# Tuning a minibinder against the phosphatase Stp

Target, the serine/threonine phosphatase Stp from Actinomyces: MTDAAWAGVAHRAGGQAQDDAAQGADQMAGEYPGAMTHPTVVGAATDVGRLRTVNEDGCIAISPVFIVVDGMGGHAAGQAASRAAIEALHSLVGVPITSIDQVVDAVAAAQAAIVSIPSHAAFLPGATVAGAVIAELPDPDPLQPPQSTWLVFNIGDARVYLLRYNILSQITRDHSQVQVLIDSGELTAQQARRDPRRNVVTRALGGGIADTAIPDLYTLAVEPGDRLLVCSDGLSDELDDEALATILAAGFPAQRTAELLVAASLEEGGHDNTTALVVDVPLPEHR

Starting binder, 87 residues: MDEFPNFSADPFNFSTGDGEVRFTRFTIDPDSYDDDDDDAVVLILSISKDGRFRIFAIKGDKIKIYKTDDPDDLPELLEKAIKKAKE

The two are predicted to dock like this:
Amino acid sequence: MTDAAWAGVAHRAGGQAQDDAAQGADQMAGEYPGAMTHPTVVGAATDVGRLRTVNEDGCIAISPVFIVVDGMGGHAAGQAASRAAIEALHSLVGVPITSIDQVVDAVAAAQAAIVSIPSHAAFLPGATVAGAVIAELPDPDPLQPPQSTWLVFNIGDARVYLLRYNILSQITRDHSQVQVLIDSGELTAQQARRDPRRNVVTRALGGGIADTAIPDLYTLAVEPGDRLLVCSDGLSDELDDEALATILAAGFPAQRTAELLVAASLEEGGHDNTTALVVDVPLPEHR
Amino acid sequence: MDEFPNFSADPFNFSTGDGEVRFTRFTIDPDSYDDDDDDAVVLILSISKDGRFRIFAIKGDKIKIYKTDDPDDLPELLEKAIKKAKE
Repeated sequence: MTDAAWAGVAHRAGGQAQDDAAQGADQMAGEYPGAMTHPTVVGAATDVGRLRTVNEDGCIAISPVFIVVDGMGGHAAGQAASRAAIEALHSLVGVPITSIDQVVDAVAAAQAAIVSIPSHAAFLPGATVAGAVIAELPDPDPLQPPQSTWLVFNIGDARVYLLRYNILSQITRDHSQVQVLIDSGELTAQQARRDPRRNVVTRALGGGIADTAIPDLYTLAVEPGDRLLVCSDGLSDELDDEALATILAAGFPAQRTAELLVAASLEEGGHDNTTALVVDVPLPEHR
Repeated sequence: MDEFPNFSADPFNFSTGDGEVRFTRFTIDPDSYDDDDDDAVVLILSISKDGRFRIFAIKGDKIKIYKTDDPDDLPELLEKAIKKAKE
């Protein structure tokens, strides 16, 4: 486990708008413009895996921002890319998210940061990204309050899943060669899991891939009881949807669930860096 | 009289896009009924759409997954999973 991956999670240099435990306990709206409608509980776990020597994953797990970045392009290049992307995406932390453009702009900044890393044919810093933020987006009816919304995004094959009503759904669609083959009908999803091309991405930040830097975007209303998983492909390559759903629904708190997901990935092979963020929107207390 | 630990079992179904998955959660803990107890062994038996069986054996932060296509293997795998989790 590299310090770079967890330093990205814990990095809050100078962001005093999201000041510490006393204000969190009070849920004050004054320093957090637009009070959050749905508090969250997040768990995060990461591991280098059994075969890799460097963890090139990075993440942000600071409510309401939940992002995983999977660095690529060789060990030093992948670490440089994931660190640069996490630093740029940290601009989303500590400010209200009220428009889709805030995410689009943060991803564009991450792309620019990676592209500015000096590169050559044997050193091509690149990264995939998947994330979710709870945004307060304007209602189509201007007389209604803003809607609390999962604003989900990706470039590459890191993923966001939602467990809701005992249904596990992958929200993001992979930018991968096997996904193209699934879409064309040449592979089933099960065949894709065994296909030798399963790790070839078709989009990324940097990495010498022709990029738009505009992520795929998905919106859905936040509901109490939601459990969201944000993960690098090291998790989803080892654990199929049945295994993910089983562990996610096992009734453990978010942090323990994230740790069990990573532990299960290691038990199943641990071929790559593995990162899991588990985000709960608690049910309201009832009397 | 009770030389066997008490079990708690909660069967329910999931959907994963292509079909329903059944599983049953068992909690095995002679000293506790609380899921937060690190000494508790939690077993989850899942039955996949294609007829494969999995046992997820959980204690503390550790998890091990046992697999079989043959339901006649399940009693031995459950016993093995419990024994191994307590080691």

The binder lays a β-sheet across a mostly helical site, running roughly from target D240 to E268, and meets a strand at target I167 and L168. Every structure here, and every gain, loss or tie, is a computational estimate rather than a measurement.

Each round is compared with the reference, the best design so far. Target residues are marked as such; all others are the binder's.

## The face of the sheet

Q: In round 1, would I47E and K62R make the binder better?

A: Probably not; it looks unchanged, and the reference stays. I47 only grazes target E242, and E47 has no lasting contact. Lysine and arginine at 62 both just brush target L260. These strand positions seem to contribute little.

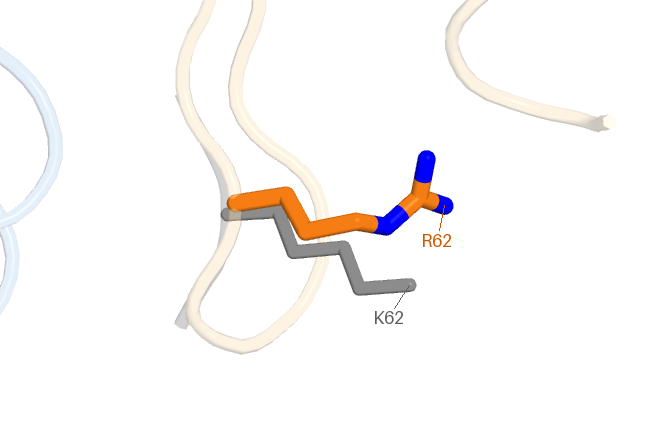
K62R, with no target residue near enough to draw; close-ups show old side chains in gray, new ones in orange and target residues in blue. The close-ups each come from a single predicted structure, whose polar contacts are dashed; some don't hold up in repeat predictions, and the text doesn't count them.

Q: How does round 2, with S48T, F56S and I63V, compare with the reference?

A: It probably underperforms by a wide margin and is dropped. F56 covers target A243, T246 and I247, whereas serine hardly reaches even T246. V63 keeps target L260 and A264 but loses I247 and A263. T48 sits closer against target E242, yet the loss of hydrophobic packing likely outweighs that.

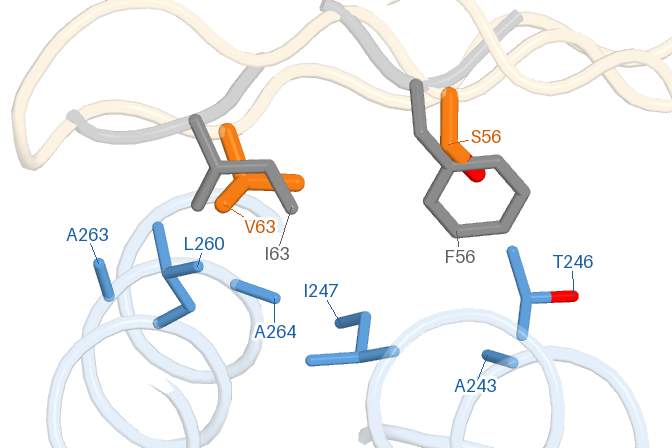
I63V and F56S beside target A243, T246, I247, L260, A263 and A264.

Q: Do F14H, I63N and K67R, in round 3, improve recognition of the target?

A: No, predicted recognition worsens sharply, so they are discarded. N63 hydrogen-bonds to the backbone of target L260 but gives up target I247 and A263. H14 trades target A245 for L163, while R67 preserves the salt bridge to target E268. Placing polar groups on greasy surfaces is the likely cost, though neither substitution is tested alone.

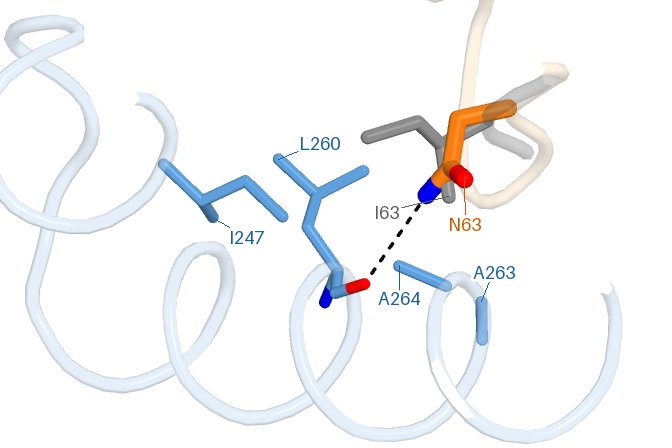
I63N beside target I247, L260, A263 and A264.

## The loops and the rim

Q: The round 4 variant, with D38F and D61L, binds about as well as the reference. True or false?

A: False; it is predicted to bind better and becomes the reference. In the loops, D61 lies near target E259, where like charges repel. Leucine removes that charge and rests against target E259 and R256. D38 has no stable partner, but F38 also leans on target R256, an arginine offering a good surface for a ring. Either mutation, or both, could be responsible.

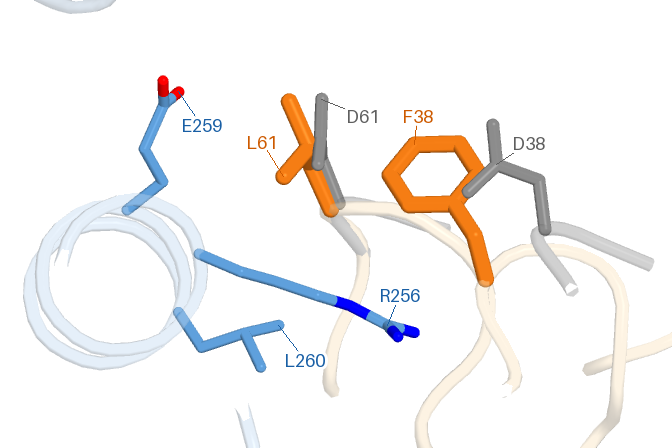
D61L and D38F near target R256, E259 and L260.

Q: In round 5, would P5A, S46T and K67R make the binder better?

A: Probably, yes, and all three carry forward. Threonine's extra methyl group suits a strand, and T46 fits against target T246, which S46 only skims in the reference. R67 keeps the salt bridge to target E268, and loop position 5 stays clear of the target. Elsewhere, F23 gains target A250 and L61 loses target R256. Snugger packing is a plausible explanation.

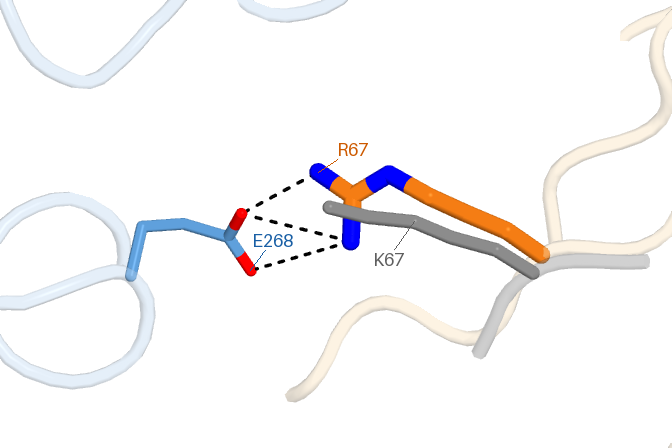
K67R beside target E268.

## The edge strand and its neighbors

Q: How does round 6, with F14Q, R25F and R54N, compare with the reference?

A: It probably underperforms, and the reference stands. F14 lies against target N166, A245 and T246; glutamine retains just a light touch on N166. F25 loses arginine's hydrogen bond to the backbone of target A250. N54 replaces salt bridges to target D240 and E242 with a hydrogen bond to E242. S15 also loses its backbone bond to target N166. New polar contacts from S48 and R52 apparently cannot compensate.

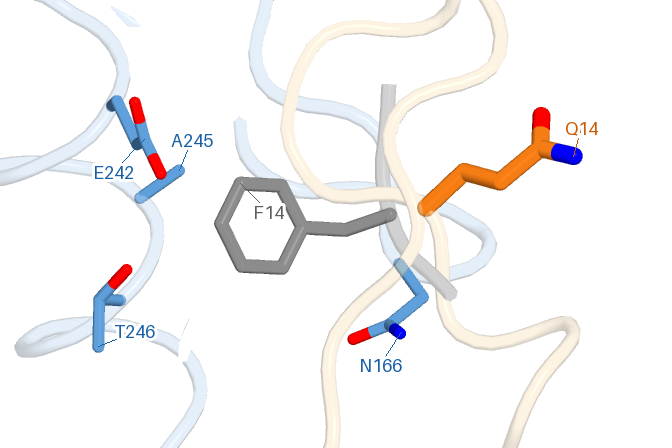
F14Q with target N166, E242, A245 and T246.

Q: Do F12V and T16P, in round 7, improve recognition of the target?

A: No; predicted recognition is about the same, and neither is kept. Position 12 moves from target N166 to A245, and P16 leaves target D241. The edge strand shifts: N13 now pairs with the backbone of target N166 and L168, S15 releases N166, and F14 turns to target D241. One arrangement seems to substitute for the other.

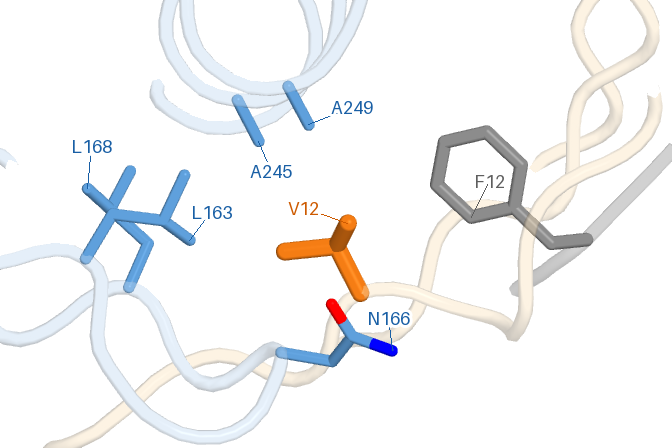
F12V, with the old binder laid onto the new pose, near target L163, N166, L168, A245 and A249.

## Around the helix at target E242 to A250

Q: The round 8 variant, with D39K, F56Y and L74V, binds about as well as the reference. True or false?

A: False; predicted binding improves, making this the new reference. Y56 keeps a ring on target A243 and T246, though it loses I247. T46 gains a hydrogen bond to target E242, and R25 settles against target F252. Loop position 39 and helix position 74 make no lasting target contact. D39K could help indirectly by making the binder less negative near an acidic site, but no mutation is isolated.

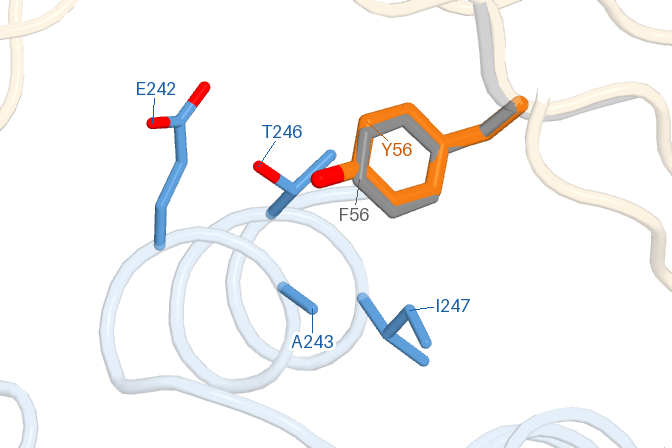
F56Y with target E242, A243, T246 and I247.

Q: In round 9, would P11I, D18V and D72A make the binder better?

A: Probably not; it looks worse and is set aside. V18 removes a like charge near target D241, which might be expected to help, and none of the new residues holds a target contact. However, F23 loses target A249 and R25 loses target F252. Contacts at the mutated positions do not explain the decline.

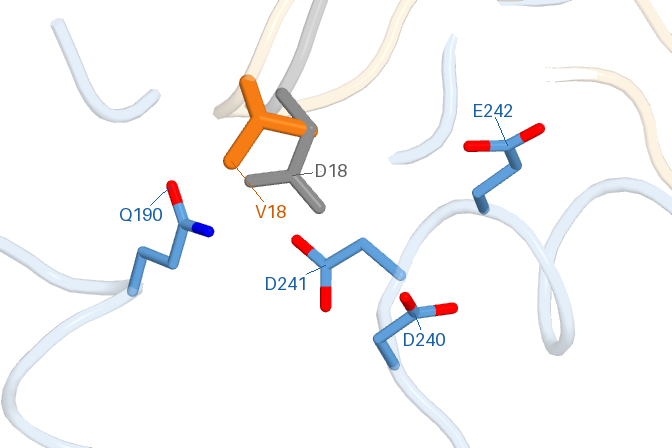
D18V near target Q190, D240, D241 and E242.

Q: How does round 10, with R25Y and F38Y, compare with the reference?

A: It probably underperforms and is rejected. Y38 still rests on target R256, but Y25 only grazes target A250 and F252, losing the backbone hydrogen bond. Neighboring F23 lets go of target A249 and A250. Position 25 is the likelier cause: arginine's flexible chain can lie along a ring while its tip reaches a carbonyl.

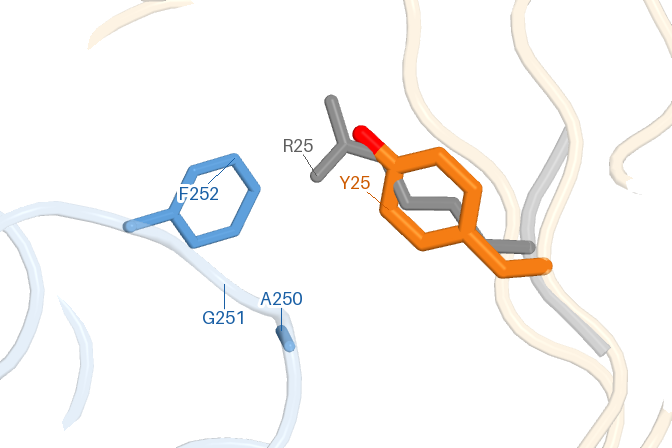
R25Y beside target A250, G251 and F252.

## The acidic patch

Q: Do G17K, S48N and K62R, in round 11, improve recognition of the target?

A: No; predicted recognition is essentially unaffected, so the reference remains. In its loop, K17 forms a salt bridge to target D241, but R52 loses one to target E242 and S15 slips off target I167. Positions 48 and 62 remain marginal. The gain and losses may cancel.

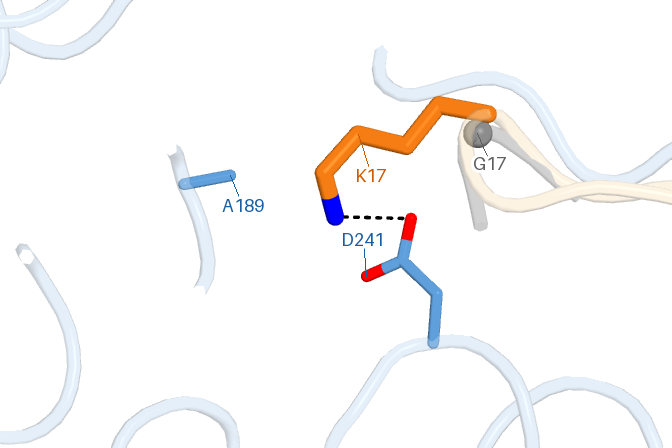
G17K near target A189 and D241.

Q: The round 12 variant, with N13D and R54K, binds about as well as the reference. True or false?

A: False; it is predicted to bind worse and is dropped. K54 keeps the salt bridges to target D240 and E242, and D13, like N13, just brushes target N166. Elsewhere, R52 loses target E242 and R25 loses target F252. Arginine's broader tip may hold this patch better, or the added negative charge may hurt; the contacts leave this open.

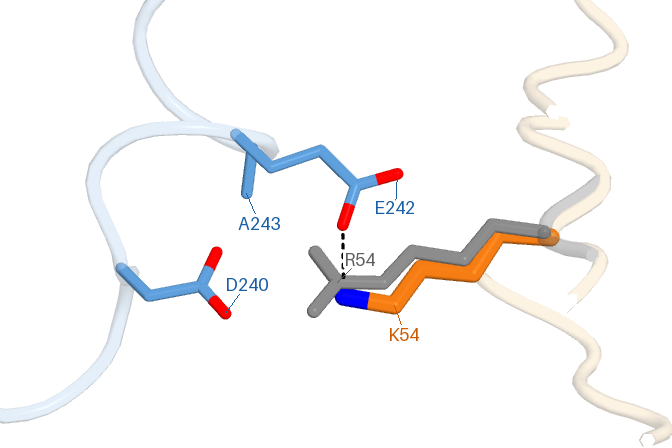
R54K beside target D240, E242 and A243.

## The first two strands

Q: In round 13, would F12W and R25E make the binder better?

A: Probably not; it looks far worse, and neither is kept. The larger W12 makes less contact with target N166 than F12 does. Glutamate cannot donate arginine's hydrogen bond to target A250, and it loses target F252. F23 also leaves target A249 and A250, and D36 leaves target P253, suggesting that this whole flank loosens.

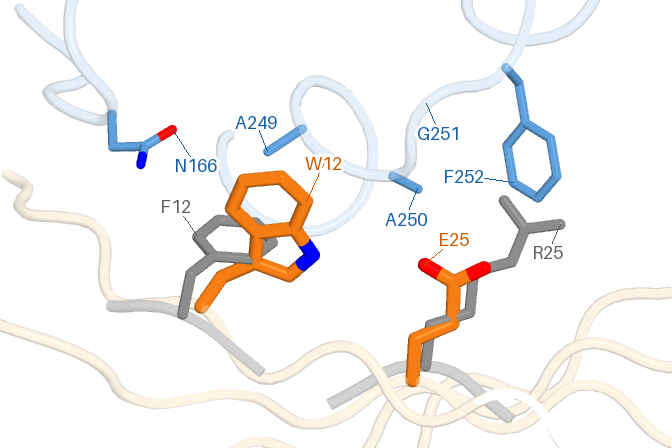
F12W and R25E with target N166, A249, A250, G251 and F252.

Q: How does round 14, with S15R, V21A and R25Y, compare with the reference?

A: It probably underperforms badly and is discarded. R15 keeps backbone pairing with target L168 but loses N166 and I167. The smaller A21 scarcely reaches target E242. Y25 again lacks the bond to target A250, and F23 loses target T246, A249 and A250. The drop exceeds round 10's, so the changes at 15 and 21 probably add damage.

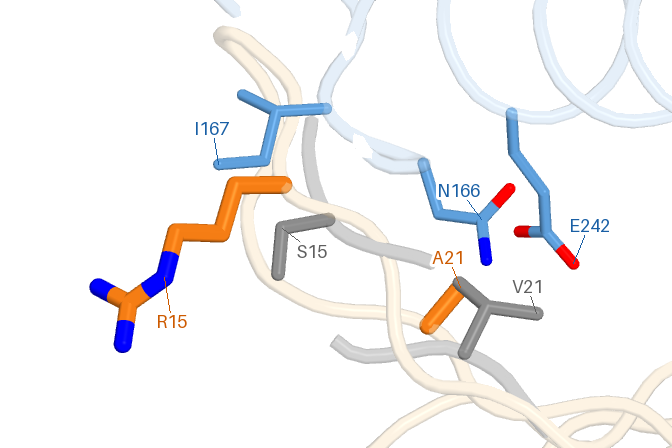
S15R and V21A near target N166, I167 and E242.

## The whole interface

The best design comes from round 8 and is predicted to be far better than the start. It carries P5A, D38F, D39K, S46T, F56Y, D61L, K67R and L74V.

Final binder: MDEFANFSADPFNFSTGDGEVRFTRFTIDPDSYDDDDFKAVVLILTISKDGRFRIYAIKGLKIKIYRTDDPDDVPELLEKAIKKAKE

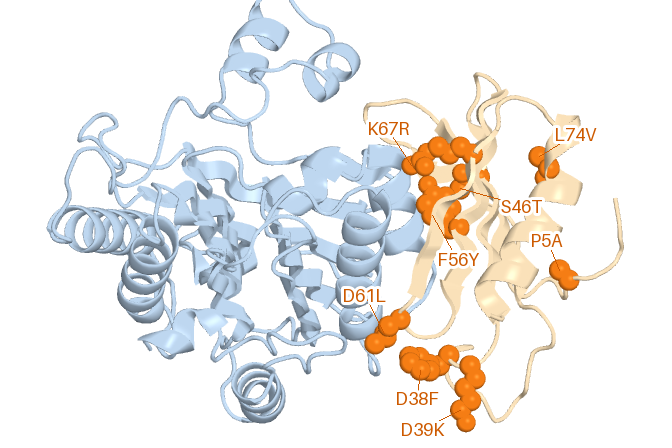
The final complex, with the target pale blue, the binder pale orange and side chains that differ from the start as orange spheres.

Since mutations come in groups, preferences at single positions are inferences. The predictions favor a hydrophobic sheet face against the target's helices: aromatic rings at 14, 23 and 56, isoleucine at 63, and support from V21, V42, I44, T46 and I58. At the edge, S15 pairs with the target's strand.

Around that core, they favor arginine at 25 for target A250 and F252, arginine at 54 for target D240 and E242, and positive side chains at 64 and 67 for target E267 and E268. Nonpolar loop residues at 38 and 61 appear to suit target R256 and E259.

They disfavor shrinking 56 or 63, putting polar side chains at 14 or 63, and replacing R25 with a ring or an acid. An added salt bridge or a removed repulsion is not expected to be enough when existing contacts loosen in exchange.